# Mutating a nanobody against a putative Se/S carrier protein

The target is a putative Se/S carrier protein-like domain-containing protein from Oscillospiraceae.

Target sequence: MNDAYLMISFENTHSAIQTERLLEPHFKVATMPTLRTVTQSCGISLRLAAEDYELARKMVAESGLSPEMYAIYLVDSNKNVLELSK

Starting nanobody, numbered sequentially along the chain: QVQLQESGGGLVQPGGSLRLSCAASGLTSSILIIGWFRQAPGKEREFVAMIIWVISRTDYADSVKGRFTISRDNGKNTVYLQMDSLKPEDTAVYYCAAMFRLTNRPRDEKQYDSWGQGTQVTVSS

Modelled complex:
Amino acid sequence: MNDAYLMISFENTHSAIQTERLLEPHFKVATMPTLRTVTQSCGISLRLAAEDYELARKMVAESGLSPEMYAIYLVDSNKNVLELSK
Amino acid sequence: QVQLQESGGGLVQPGGSLRLSCAASGLTSSILIIGWFRQAPGKEREFVAMIIWVISRTDYADSVKGRFTISRDNGKNTVYLQMDSLKPEDTAVYYCAAMFRLTNRPRDEKQYDSWGQGTQVTVSS
Repeated sequence: MNDAYLMISFENTHSAIQTERLLEPHFKVATMPTLRTVTQSCGISLRLAAEDYELARKMVAESGLSPEMYAIYLVDSNKNVLELSK
Repeated sequence: QVQLQESGGGLVQPGGSLRLSCAASGLTSSILIIGWFRQAPGKEREFVAMIIWVISRTDYADSVKGRFTISRDNGKNTVYLQMDSLKPEDTAVYYCAAMFRLTNRPRDEKQYDSWGQGTQVTVSS
């Protein structure tokens, strides 16, 4: 069973909370500690199912949040990451 | 363990098309990325295309963009490489490979954990 998931990291906590509120009605969203391999971000990230990537990406892109304020990653079961396009 | 089997290679004239298949079996739930690589005689193996298994995002070498398409059949654990507008320089042994651990260098062949045996594609008049 593939255990990969999405992590969305943010430059600051306000953006993380705002984005959580945006996504929560539409997806199963959980907060998680930002993985240490991801630098230059606040310590709170959002976790979503990998299958939600296309819809979640589109919603965040259309939300007005500046692209430099967040990043989207695929995360494997060993915490390795691959950054995905916004 | 994951086993990969390529099929669909053959001889084709310039401008022709082939579709390669990569059938995965075994512990297929561990697959994160499937890539296609090729090796021409006397040359190093080079990246061709890859697909991220769970989200269907793709990437292509510049030399094949617009001519090759990688896709996945969710029902069969099979990845396809549709090759159109084939040129003599596409002649090579084509390999599929599976990655079980994510990396920021998904084009690097050293990041792939399992490899098929290869299928020959020959583009010649």

All structures and binding outcomes here are computed, not measured.

## R101Y and L102T

The first mutant pairs R101Y with L102T in the nanobody's CDR3 and is predicted to destabilize the complex severely. In the starting design, L102 lies against target L74, V75, D76, N80, V81 and L82, while R101 only grazes the target. Smaller, more polar threonine may cover this partly hydrophobic patch poorly, but the mutant cannot be placed reliably, and either mutation could be responsible. The starting design remains the incumbent, the best so far.

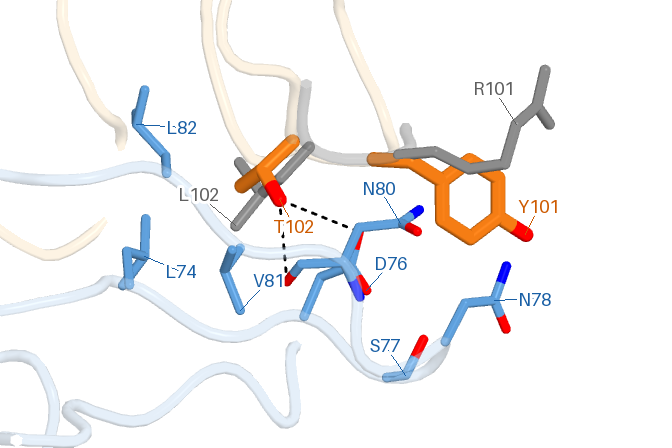
L102T and R101Y near target L74, D76, N80 and L82, with old side chains gray, new ones orange and target residues blue. Dashes in these pictures mark polar contacts in a single prediction; only those that persist from model to model count as bonds in the text.

## R57K and L102F

Combining R57K in CDR2 with L102F is predicted to stabilize the complex. F102 keeps leucine's contacts, including the backbone hydrogen bond to target D76, and also reaches target A4, so the ring plausibly fills the patch more completely.

K57 stays against target Y53 and hydrogen-bonded to S85. It gives up arginine's hydrogen bond to Y53 and salt bridge with E54, but also sheds a close approach to the target's own positively charged R57. Elsewhere, nanobody I55 gains contact with target L74, and nanobody S29 loses a hydrogen bond to target M1. The two mutations share the credit and are both carried forward in the new incumbent.

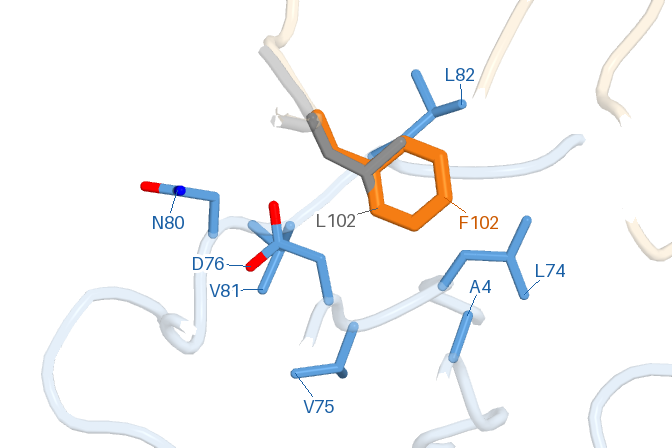
L102F with target A4, L74, V75, D76, N80, V81 and L82.

## S29A and L32I

Large destabilization is predicted for the CDR1 pair S29A and L32I. The incumbent's S29 merely brushes target M1 and N2, whereas its L32 rests against target D76. Isoleucine branches closer to the backbone than leucine and might fit there less well, though no dependable binding mode emerges to test the idea. Neither mutation is kept.

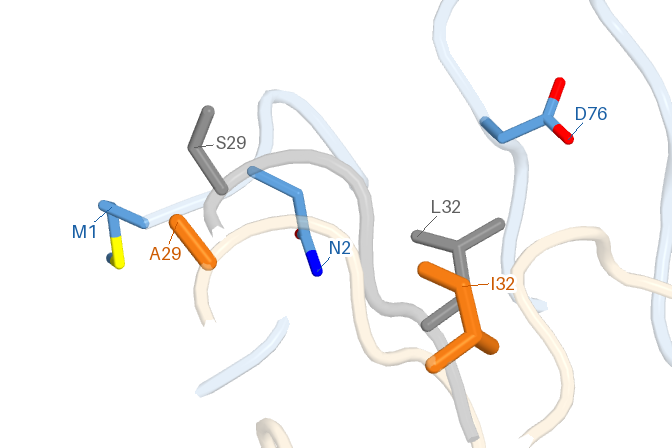
S29A and L32I with target M1, N2 and D76.

## I55F and R101Y

I55F in CDR2, together with R101Y, is also predicted to destabilize the complex greatly. Nanobody I55 sits among target A50, Y53, L74 and L84, where a rigid ring may be too bulky. However, the mutant's position is uncertain, and R101Y has now appeared in both this setback and the first, so phenylalanine cannot be singled out. The incumbent stands.

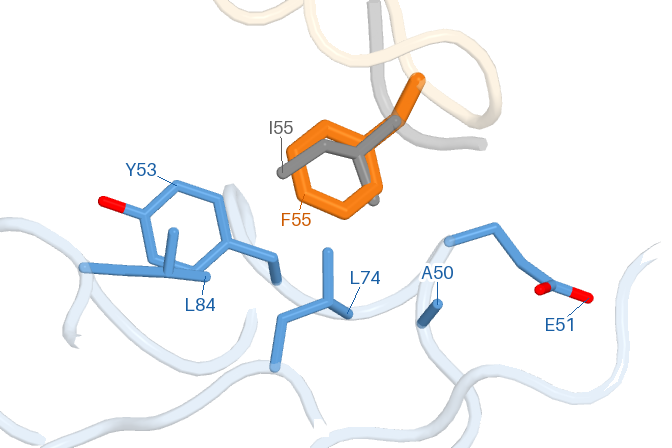
I55F with target A50, E51, Y53, L74 and L84.

## I31M and P106F

With I31M in CDR1 and P106F in CDR3, predicted stability is essentially unchanged. I31 has only a glancing contact with target N2, and methionine makes no lasting one. F106 leans on target L82 as proline does, and nanobody N104 gains a hydrogen bond to the backbone of target E83. The extra bond brings no net benefit, and the mutant is set aside.

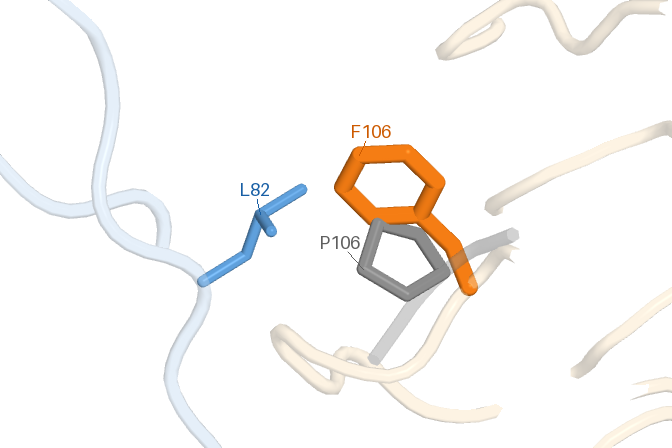
P106F beside target L82.

## S30R and I52S

The mutant carrying S30R in CDR1 and I52S in CDR2 is predicted to destabilize the complex sharply. S30 has no regular partner on the target, but I52 makes a hydrophobic contact with target L82. Small, polar serine would probably leave that leucine less covered. With no trustworthy model of the bound mutant, harm from the new arginine is also possible. Both mutations are dropped.

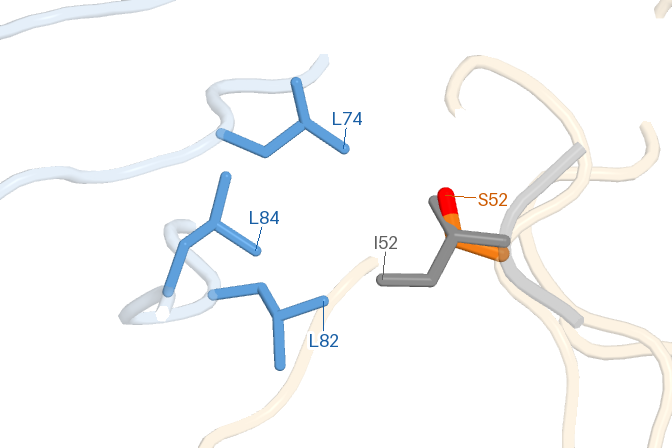
I52S with target L74, L82 and L84.

## P106V

On its own, P106V is predicted to stabilize the complex. Valine preserves the contact with target L82, and nanobody N104 again forms a hydrogen bond to the backbone of target E83. Removing proline's constraint may let CDR3 settle against this strand. The same bond appears in the P106F mutant without a net gain, however, so it cannot be the whole explanation. P106V joins the incumbent.

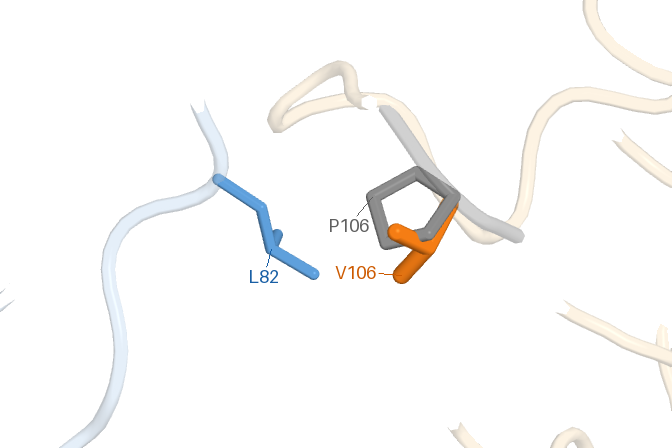
P106V beside target L82.

## S29D and I55V

Together, S29D and I55V are predicted to destabilize the complex. S29 lies against target M1, while aspartate only skims M1 and N2. Valine, a carbon shorter than isoleucine, retains target A50, Y53 and L74 but no longer reaches L84. Looser hydrophobic packing is a reasonable explanation, although the new charge may contribute. The incumbent is retained.

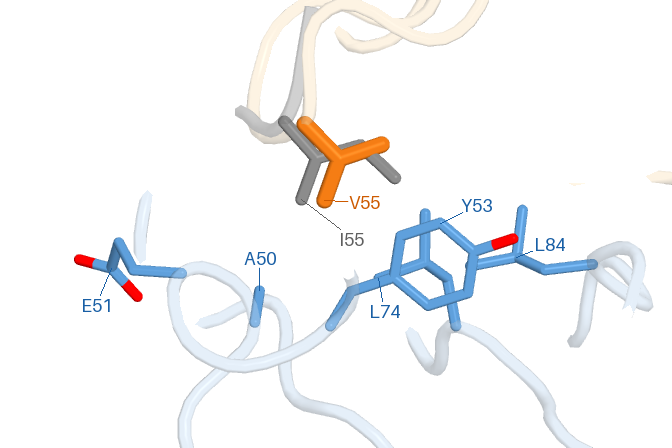
I55V with target A50, E51, Y53, L74 and L84.

## S29A and K57Q

Pairing S29A with K57Q leaves predicted stability about where it was. Alanine touches target M1 as serine does. Glutamine keeps lysine's contact with target Y53 and adds a hydrogen bond to E54, suggesting that position 57 does not need a positive charge. The tolerance of S29A here also shifts suspicion toward L32I in the earlier CDR1 pair. The incumbent does not change.

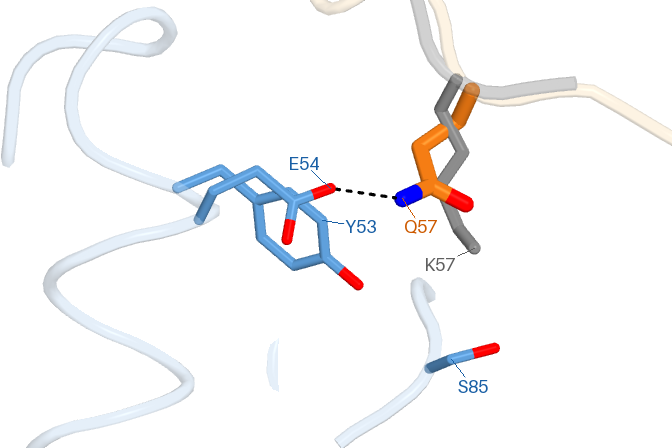
K57Q with target Y53, E54 and S85.

## R101S and F102R

A steep loss of stability is predicted when R101S accompanies F102R. The incumbent's R101 only grazes target D76 and N80, while its F102 covers the patch formed by target A4, L74, V75, V81 and L82. Arginine at 102 would bring charge onto largely nonpolar surface, a cost that nearby D76 may not repay. This remains an inference, since the mutant finds no reliable placement and also alters position 101. It is discarded.

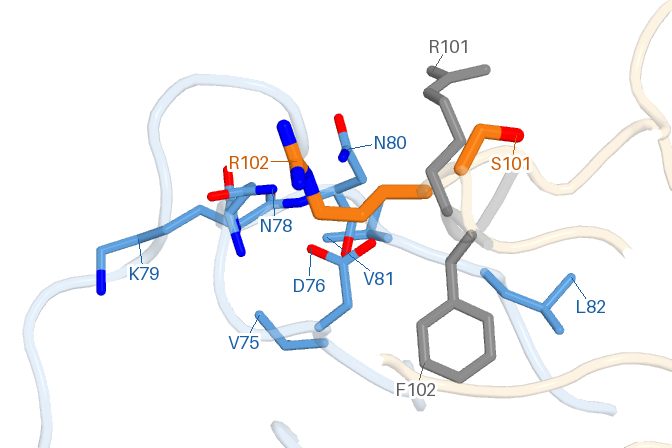
F102R and R101S laid onto the incumbent's pose, with target V75, D76, N80, V81 and L82.

## S29F

S29F alone is predicted neither to stabilize nor to destabilize the complex appreciably. Phenylalanine contacts target M1, just as serine does. A chain's first residue is often mobile, so a larger hydrophobic partner may gain little from it. Serine stays.

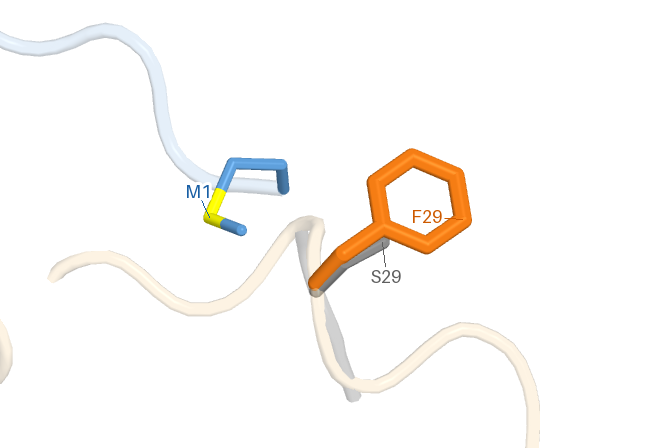
S29F beside target M1.

## W53L and V106Y

W53L in CDR2, combined with V106Y, is predicted to stabilize the complex. Both positions actually lose contact: W53 rests on target M1 while L53 has no consistent partner, and Y106 only brushes the target L82 that valine lies against. Nanobody F102 also loses target N80.

The visible gain is at nanobody N104, which now nestles against target L82 and E83. A subtle repositioning of CDR3 may be responsible, but the contacts do not reveal which mutation helps. Both pass into the new incumbent.

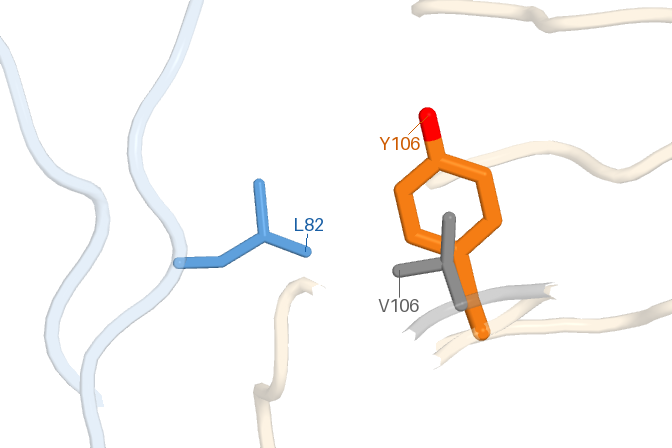
V106Y beside target L82.

## V54I and K57I

Predicted stability hardly moves with the CDR2 pair V54I and K57I. V54 contacts target A50 and L74, whereas isoleucine keeps only A50. I57 trades lysine's hydrogen bond to target S85 for contact with Y53, and nanobody I55 loses target L84. Because that loss is tolerated here, L84 alone may not explain the earlier S29D and I55V result. Neither mutation is adopted.

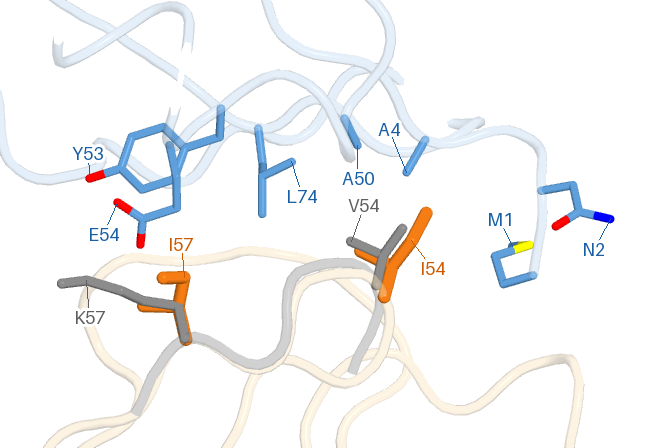
V54I and K57I with target A50, Y53, E54 and L74.

## I55V and F102S

Introducing I55V with F102S is predicted to destabilize the complex heavily. S102 keeps the backbone hydrogen bond to target D76 and adds a hydrogen bond to the backbone of L74, but loses the ring's packing against A4, L74 and V75. V55 also loses target L74, this time keeping L84.

The changes spread: nanobody I52 loses target L74, L32 moves from target D76 to N2, and N104 loosens against target E83. New hydrogen bonds, including one between the backbones of nanobody S29 and target N2, apparently cannot replace the hydrophobic cover around L74. The incumbent holds.

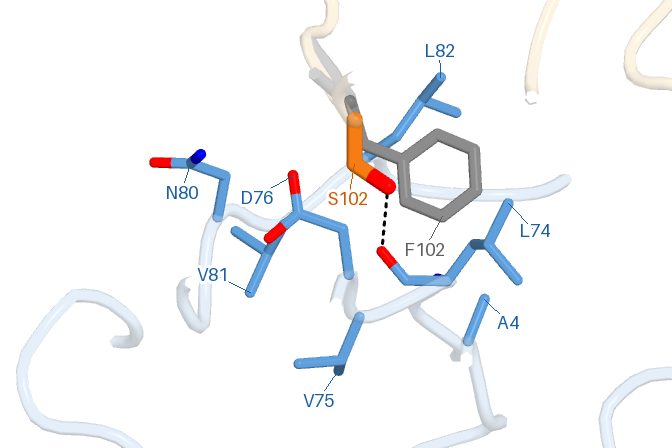
F102S with target A4, L74, V75, D76, N80, V81 and L82.

## S29L

S29L makes no real difference to predicted stability. In this incumbent, serine only skims target M1 and N2, and leucine finds no persistent contact. Like the alanine and phenylalanine results, this suggests a permissive position at the rim. The mutation is not kept.

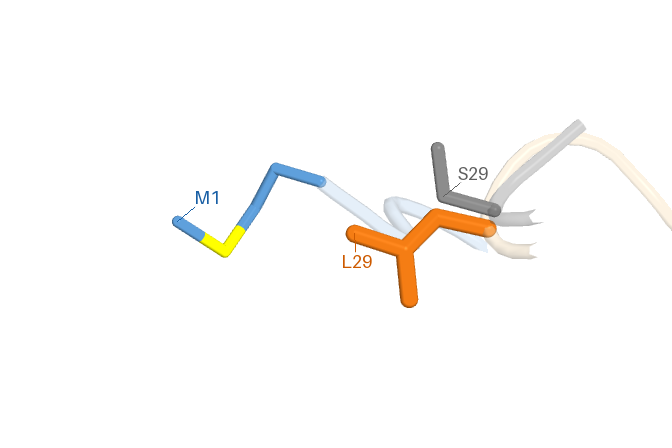
S29L beside target M1.

## R101K

For R101K, the complex is predicted to be about as stable as before. Lysine, like arginine, makes only marginal contact with target D76 and N80. The swap preserves a long, positive side chain near the acidic D76, which may be why it is tolerated. Arginine remains.

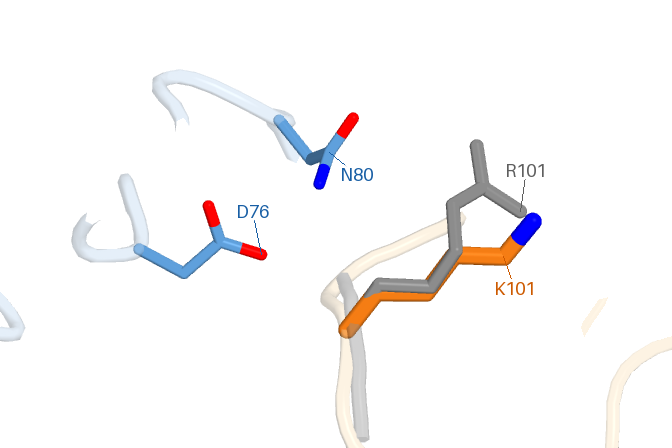
R101K with target D76 and N80.

## I33W and F100H

I33W in CDR1 and F100H in CDR3 are together predicted to destabilize the complex substantially. Tryptophan turns a faint contact with target L82 into a firm one, while histidine loses phenylalanine's slight touch on target D76.

CDR2 shifts as well: V54 exchanges target L74 for E51, I55 loses target A50, and K57 loses its hydrogen bond to target S85. The bulky tryptophan may push the loop out of place, or histidine may support the nanobody's loops less well. The incumbent is kept.

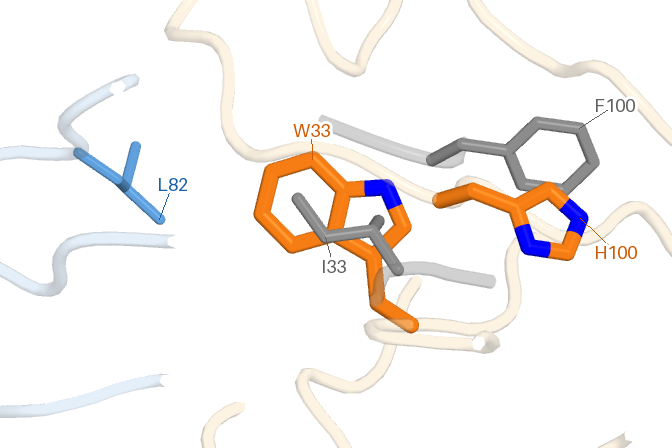
I33W and F100H with target L82.

## I33R and R101F

The prediction for I33R with R101F is strong destabilization. In the incumbent, I33 lightly touches target L82, and R101 lightly touches target D76 and N80. The mutant brings charge toward a leucine and removes it from beside an aspartate. Either could be costly, but its binding mode is too uncertain to tell, and neither is retained.

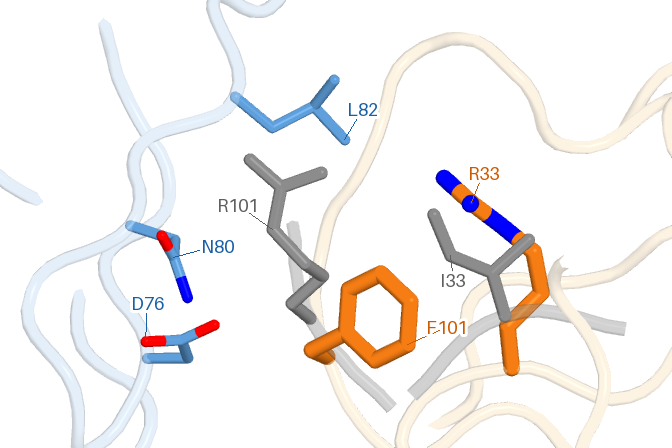
R101F and I33R with target D76, N80 and L82.

## The resulting design

The best design overall carries W53L, R57K, L102F and P106Y, the last reached by way of valine. It is predicted to form a far more stable complex than the starting nanobody, and its interface is modelled with confidence.

Final sequence: QVQLQESGGGLVQPGGSLRLSCAASGLTSSILIIGWFRQAPGKEREFVAMIILVISKTDYADSVKGRFTISRDNGKNTVYLQMDSLKPEDTAVYYCAAMFRFTNRYRDEKQYDSWGQGTQVTVSS

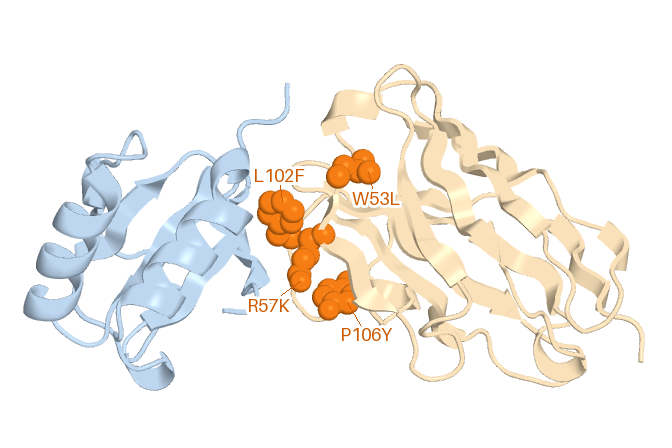
The whole final complex, with the target pale blue, the nanobody pale orange and side chains that differ from the start as orange spheres.

## What this target wants from a binder

The predictions favor hydrophobic coverage of target L74, L82 and their neighbors. Nanobody position 102 is central: phenylalanine spans the patch while its backbone hydrogen-bonds to target D76. In CDR2, aliphatic I52, V54 and I55 converge on target L74 and extend the contact to A50, Y53, L82 and L84. In CDR1, L32 against target D76 appears worth preserving.

At the edge, the models favor valine or tyrosine over proline at nanobody position 106, with N104 hydrogen-bonded to the backbone of target E83. Position 57 accepts lysine, glutamine or isoleucine in the combinations tried, and position 29 accepts alanine, leucine or phenylalanine without benefit. Position 101 is safest as arginine or lysine, despite its light contact.

The predictions argue against small polar residues at 52 or 102, charge at 102, resizing I55, and bulky or charged replacements for I33. These warnings all come from double mutants, so they mark risks without proving any single mutation harmful.